Fitting a nanobody to an archaeal NifU-like protein

The starting design is a 126-residue nanobody that the calculation cannot place reliably on its target, an archaeal NifU-like protein involved in Fe-S cluster formation. All structures and outcomes here are predicted, not measured.

Target sequence: MYGDRLMDHYRKPRNQEDPGEDAVEGENPSCGDHVEMSVETEEGRVAEVRHDEDACAVCTAAASIVSEEAAGMDVEDALDADHNWMEGELGTELSPMRRKCGMLPLKTLQKALDS

Starting design: EVQLLESGGGLVQPGGSLRLSCAASGFILIDHAMSWVRQAPGKGPEWVSGIDVPLGIIYYADSVQGRFTISRDNSKNTLYLQMNSLRAEDTAVYYCARNGFRPEDGPPGRPRRFSRGQGTLVTVSS

The two are predicted to dock like this:
Amino acid sequence: MYGDRLMDHYRKPRNQEDPGEDAVEGENPSCGDHVEMSVETEEGRVAEVRHDEDACAVCTAAASIVSEEAAGMDVEDALDADHNWMEGELGTELSPMRRKCGMLPLKTLQKALDS
Amino acid sequence: EVQLLESGGGLVQPGGSLRLSCAASGFILIDHAMSWVRQAPGKGPEWVSGIDVPLGIIYYADSVQGRFTISRDNSKNTLYLQMNSLRAEDTAVYYCARNGFRPEDGPPGRPRRFSRGQGTLVTVSS
């Protein structure tokens, strides 16, 4: 059962638009989830995150939440975020099976920040 | 390994009926939005119907409202499209798509990223 915040971000994803040619991809081959993200930084802070995905509801909502909540974070803090941060933002614990879906957008953002 | 396999197309007279099936593998339908999209010869893709299973909402294009019914069988991981009162204008290759629509934004502009099968041909002709 999905909570209200997850469902809001699934129904009305924020920053879901073409991330451009510089987008970084994340994939989970076992369930077929695919995410693209692009990030702009300014003075060591995350300024803007865009995303597009072909993924389950948890991953889709997580991408929206990550794009909104990462804006304004220090890049170092965004890189340090883990599954506890993601579950806190989603408002629910993720089963081991759904944890890969829920974590894919955050890991994709982190990949983009490291490039 | 996402796979979508459409079947059930064929030749039918105007006014007739067909039921399309889409067998899904590599993912579970209940966690996704699913849609039917069709492409008539010489035209671009046209969204037909969708079911957003997490939201519990079903949508139809105006052109098929009242004639087509989308449904699913979760135990078989299969999506269906029942097409009644078929018209020549319904002639197209029909595709099952994962995540192929956003009802609040509508279908215009940039296509949503999605997976689809190879399609099944429906021909409505006298």

Each variant is made from and compared with the template, the best design so far. Numbering is sequential along each chain and follows no antibody scheme.

Problem: What happens when the binder changes from D to L at position 52 in CDR2 and from R to A at position 113 in CDR3?

Solution: The variant is predicted to bind worse and is dropped. Two charged side chains become nonpolar, but neither design has a dependable placement, so contacts cannot explain the loss.

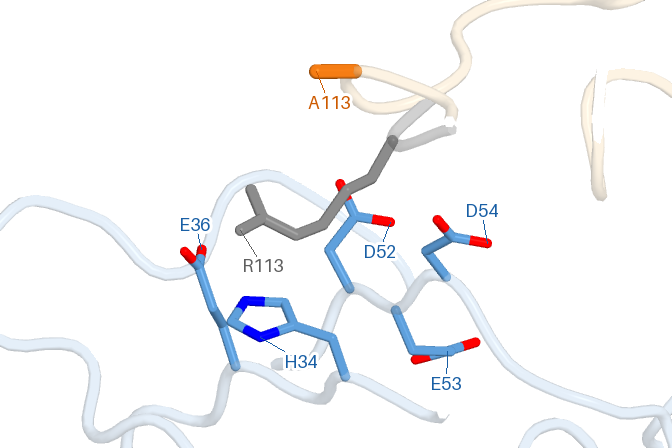
R to A at position 113, with the old side chain gray, the new one orange, and target H34, E36, D52, E53 and D54 blue. Only one of the repeated predictions is pictured each time, with dashes for its possible hydrogen bonds; some don't hold up in repeat predictions, and the text doesn't count them.

Problem: How does H to Y at position 32, in CDR1, fare?

Solution: The modelled interaction gets stronger, and Y32 enters the template. The binder now settles into a defined position, with Y32 hydrogen bonding to target D33 and resting against target D33, A55 and C56. The larger ring and its hydroxyl probably supply an anchor that histidine does not.

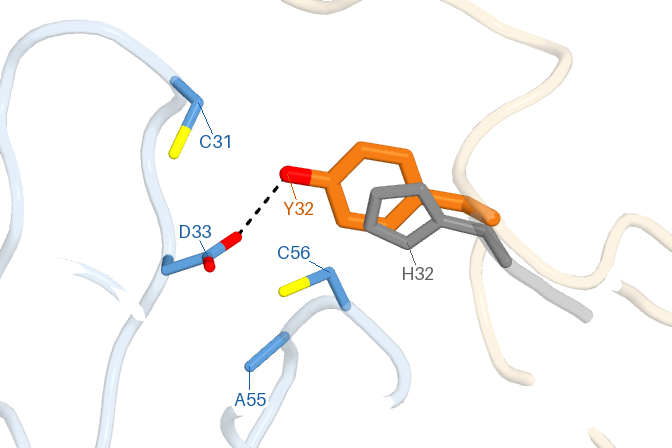
H to Y at position 32, with target C31, D33, A55 and C56.

Problem: What follows from F to Y at position 114, in CDR3?

Solution: It is a predicted gain and is kept. Either ring only grazes target D54, so local contacts do not explain the result. Elsewhere, binder L55 comes to rest against target M1.

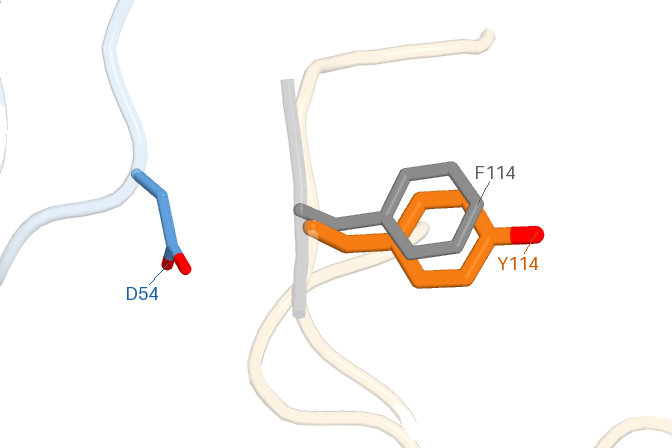
F to Y at position 114, with target D54.

Problem: What about R to N at position 102 together with E to V at position 104, both in CDR3?

Solution: Predicted binding is about the same, and the template stands. Binder R102 hydrogen bonds to target Q16, whereas N102 merely brushes target R11 and P13. Binder V104 lies against target R11 and K12 just as E104 does. Neither charge seems essential in this template.

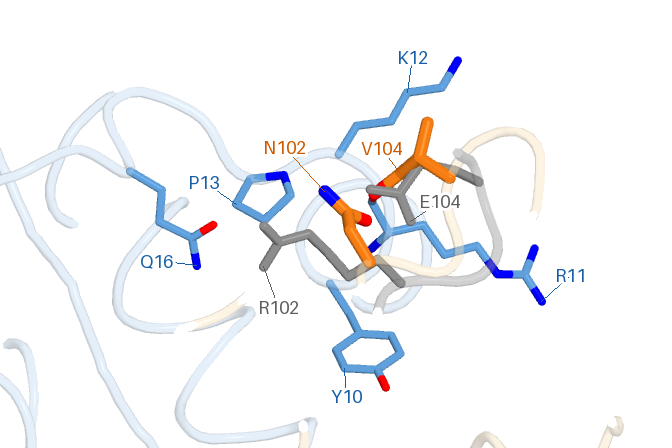
R to N at position 102 and E to V at position 104, with target Y10, R11, K12, P13 and Q16.

Problem: How does the complex respond to N to Y at position 99, in CDR3?

Solution: Its computed stability hardly changes, so N99 stays. Asparagine hydrogen bonds to target D54 and the A55 backbone, while tyrosine leans on both and bonds to the D54 backbone. The binder shifts, and its V2, I28 and D31 gain contacts with target C31, M97 and Y2, respectively. Meanwhile binder L55 leaves target M1, and binder R98 loses its bonds to target G32 and D54. These changes plausibly cancel.

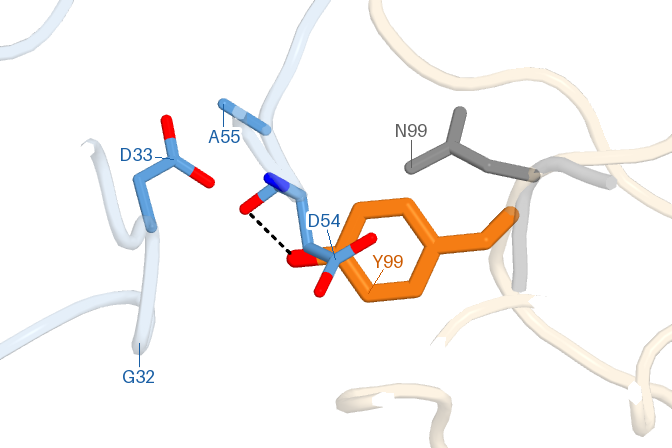
N to Y at position 99, with target G32, D33, D54 and A55.

Problem: What does D to R at position 52, in CDR2, do?

Solution: It is predicted to destabilize the complex greatly and is discarded. Binder D52 hydrogen bonds to target Y10, but with arginine the nanobody has no reliable placement. A long, positive side chain probably cannot fill the role of a short acceptor here.

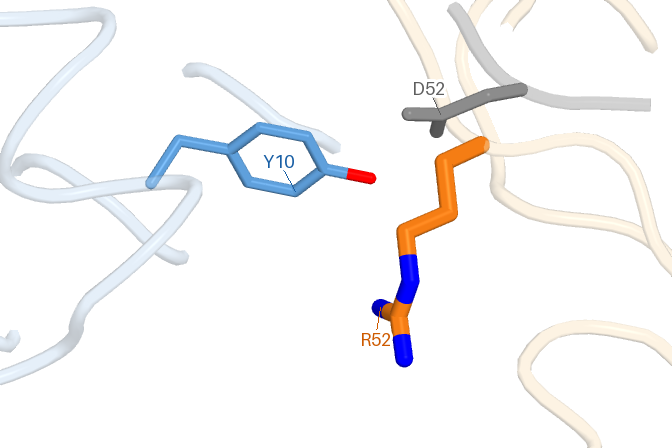
D to R at position 52, with target Y10.

Problem: How do V to M at position 53 and P to I at position 54, neighbors in CDR2, fare together?

Solution: The calculation favors the pair, and both join the template. Binder V53 touches target Y10, while M53 has no lasting partner. Binder I54 keeps proline's contacts with target Y2 and M7 and adds Y10 and A57, and binder L55 moves from target M1 to Y10 and R11. Fuller coverage of this largely hydrophobic patch may explain the gain, though neither replacement is tested alone.

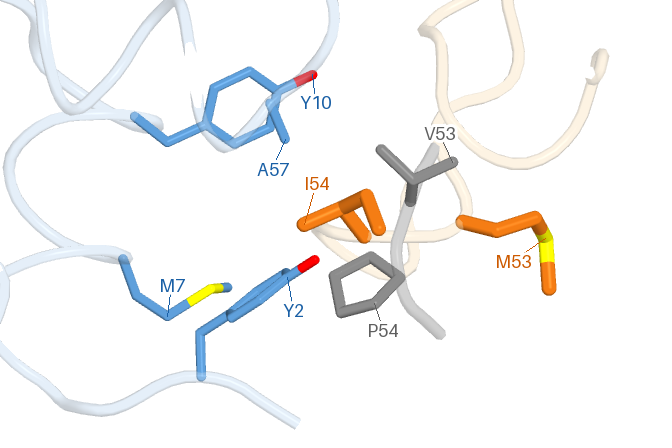
P to I at position 54 and V to M at position 53, with target Y2, M7, Y10 and A57.

Problem: What if CDR1 takes F to V at position 27, D to E at position 31 and Y to M at position 32?

Solution: The predicted loss is large, and the template is retained. There, binder F27 skims target C31, binder D31 forms a salt bridge with target R98, and binder Y32 bonds to target D33. The variant cannot be placed with any certainty. Losing the tyrosine is a plausible cause, but the three effects cannot be separated.

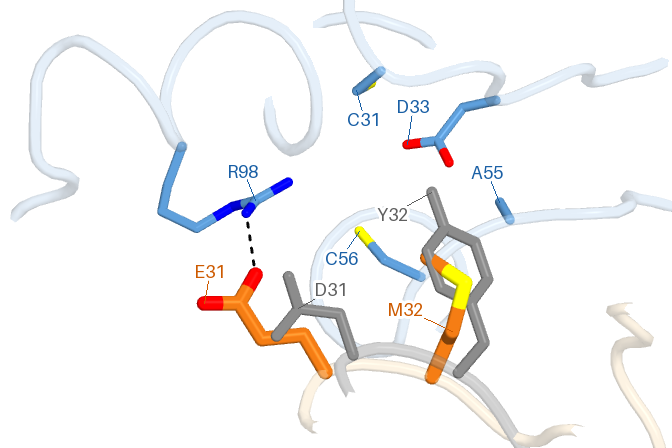
Y to M at position 32 and D to E at position 31, with target C31, D33, A55, C56 and R98.

Problem: What is the effect of L to E at position 55, in CDR2?

Solution: The modelled interaction gets much weaker, so L55 stays. Leucine lies against target Y10 and R11, whereas glutamate scarcely reaches target M1, and binder I54 also loses target Y10. A new salt bridge from binder D52 to target R11 and contact between binder M53 and target A57 do not compensate. This spot appears to need nonpolar packing despite the nearby positive charge.

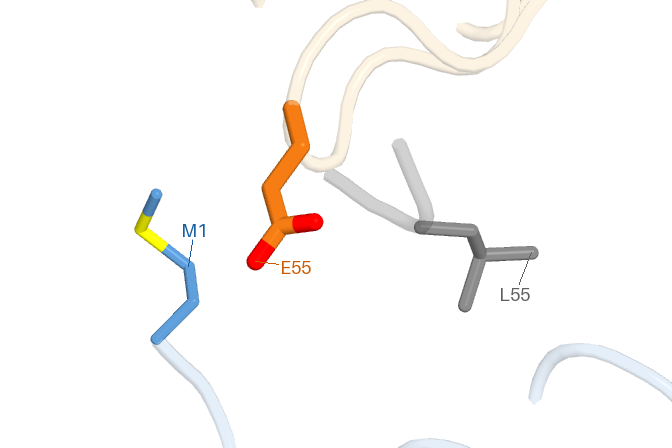
L to E at position 55, with the old binder laid onto the new pose and target M1 shown.

Problem: What comes of D to N at position 52 and I to P at position 57 in CDR2, plus N to R at position 99 in CDR3?

Solution: The calculation strongly disfavors the set, and none is kept. In the template, binder D52 bonds to target Y10 and binder N99 to target D54 and A55, while binder I57 has no consistent contact. The variant finds no convincing position. Proline may distort CDR2, or the other replacements may upset those bonds.

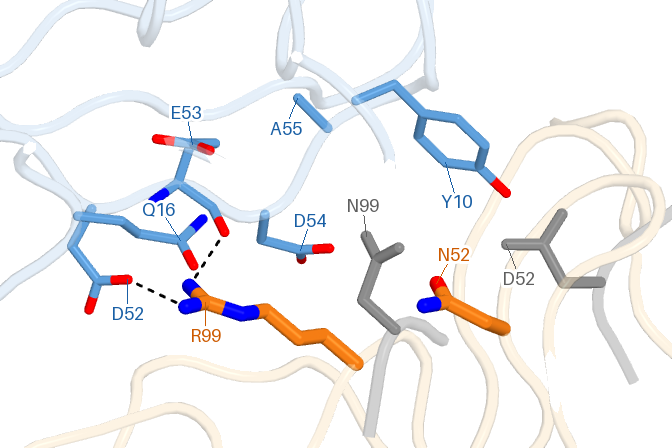
N to R at position 99 and D to N at position 52, with target Y10, Q16, D52, E53, D54 and A55.

Problem: How does CDR3 respond to R to V at position 98, R to H at position 112 and R to H at position 113?

Solution: The variant is predicted to bind far worse and is set aside. In the template, binder R98 pairs with target D54 and bonds to the backbone of target C31 and G32. Binder R112 bonds to target Q16, and binder R113 pairs with target E36. Without these arginines the binding geometry becomes uncertain, probably because so much positive charge is removed opposite an acidic surface.

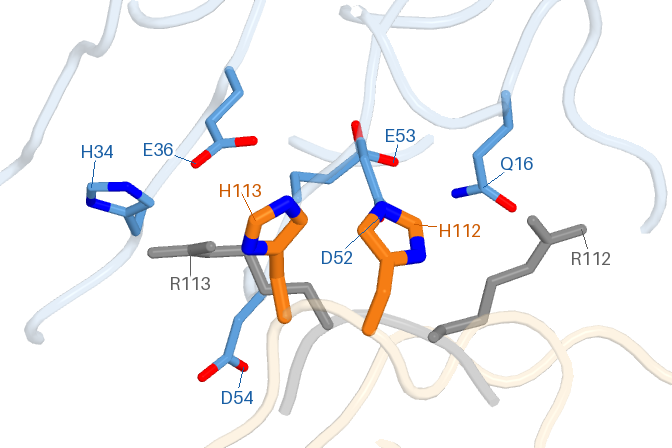
R to H at positions 112 and 113, with the variant laid onto the template's pose beside target Q16, H34, E36, D52, E53 and D54.

Problem: What does R to H at position 113 do alone?

Solution: The calculation shows little difference, and R113 remains. Arginine bonds to target H34, forms a salt bridge with E36 and lies along target D52, E53 and D54. Histidine covers less but hydrogen bonds to target E36 and touches target D52, which apparently suffices. The preceding loss therefore seems to involve position 98, position 112 or the combination.

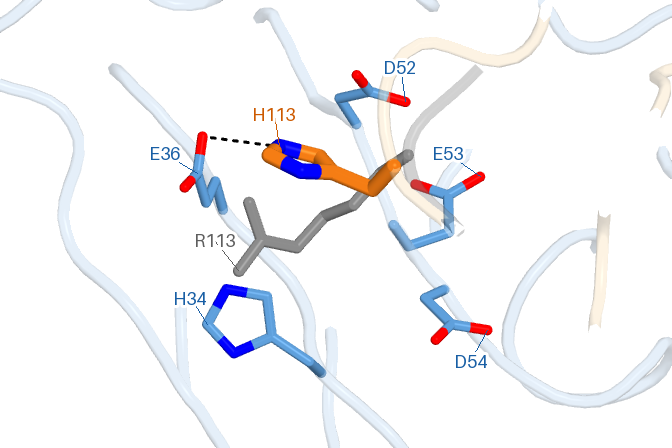
R to H at position 113, with target H34, E36, D52, E53 and D54.

Problem: How does E to D at position 104, in CDR3, turn out?

Solution: Predicted binding holds about level, and the template keeps E104. Both acids contact target R11 and form a salt bridge with it, so the shorter one seems to do the same job.

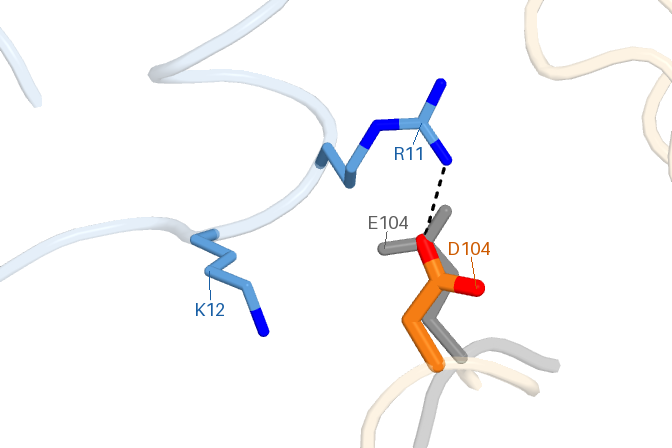
E to D at position 104, with target R11 and K12.

Problem: What if E to D at position 104 comes with G to T at position 26 in CDR1 and G to R at position 109 in CDR3?

Solution: The trio is predicted to stabilize the complex greatly and is carried forward. The salt bridge from binder position 104 moves from target R11 to K12. Binder T26, like glycine, only grazes target S30 and C31, and binder R109 brushes target P13 and Q16 where glycine has no steady partner. Binder E1 gains backbone hydrogen bonds with target P29 and S30, binder V2 meets target G32, and binder R113 leaves target D54. Replacing two glycines may steady the loops, but no single replacement can take the credit.

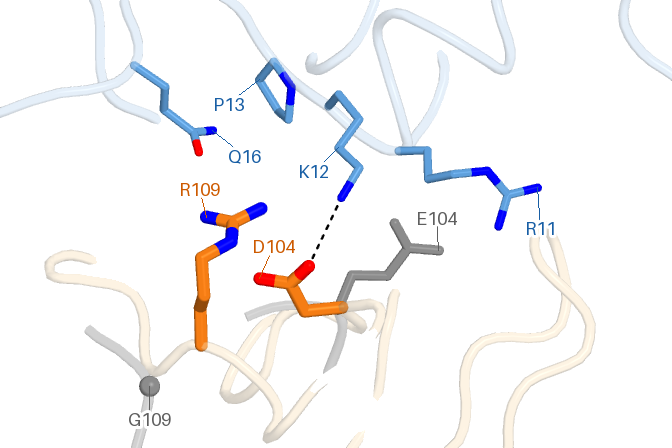
E to D at position 104 and G to R at position 109, with target R11, K12, P13 and Q16.

Problem: What results from R to S at position 102, in CDR3?

Solution: It is a predicted loss, so R102 stays. In this template the arginine hydrogen bonds to the backbone of target Y10, and serine, probably too short, makes no lasting contact. Asparagine is tolerated in the earlier paired variant, where the bond lost is to target Q16, so the arginine's value seems to depend on its setting.

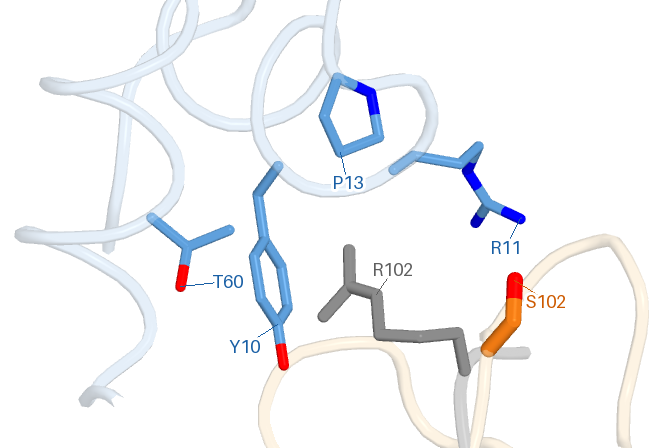
R to S at position 102, with target Y10, R11, P13 and T60.

The best design carries T26, Y32, M53, I54, D104, R109 and Y114. It is predicted to bind far better than the start, with a confidently modelled interface.

Final design: EVQLLESGGGLVQPGGSLRLSCAASTFILIDYAMSWVRQAPGKGPEWVSGIDMILGIIYYADSVQGRFTISRDNSKNTLYLQMNSLRAEDTAVYYCARNGFRPDDGPPRRPRRYSRGQGTLVTVSS

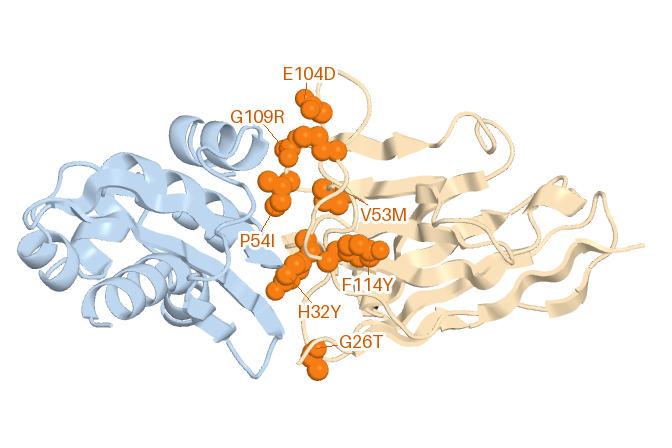
The final complex, with the target pale blue, the binder pale orange and side chains that differ from the start as orange spheres.

The predictions favor a binder that engages this target with all three loops. In CDR1, they favor tyrosine at position 32 against target D33, A55 and C56, beside an aspartate at 31 that pairs with target R98. In CDR2, they favor a short acceptor, aspartate, at 52 for target Y10, and nonpolar side chains at 54 and 55 over target Y2, M7, Y10, R11 and A57.

In CDR3, the favored design matches charges. Binder R98 meets target D33 and D54, binder R112 meets target D18 and D52, and binder R113 meets target E36, although histidine is tolerated there. Acids at binder positions 104 and 105 pair with target K12. Binder N99 and S115 hydrogen bond to target D54, binder R102 reaches the backbone of target Y10, and the binder's N-terminus lies along target P29, S30 and G32.

The predictions argue against arginine at binder position 52, glutamate at 55 and serine at 102, and against replacing the arginines at 98, 112 and 113 together. They also disfavor the combined replacements at 27, 31 and 32 and at 52, 57 and 99, though the individual causes remain unresolved.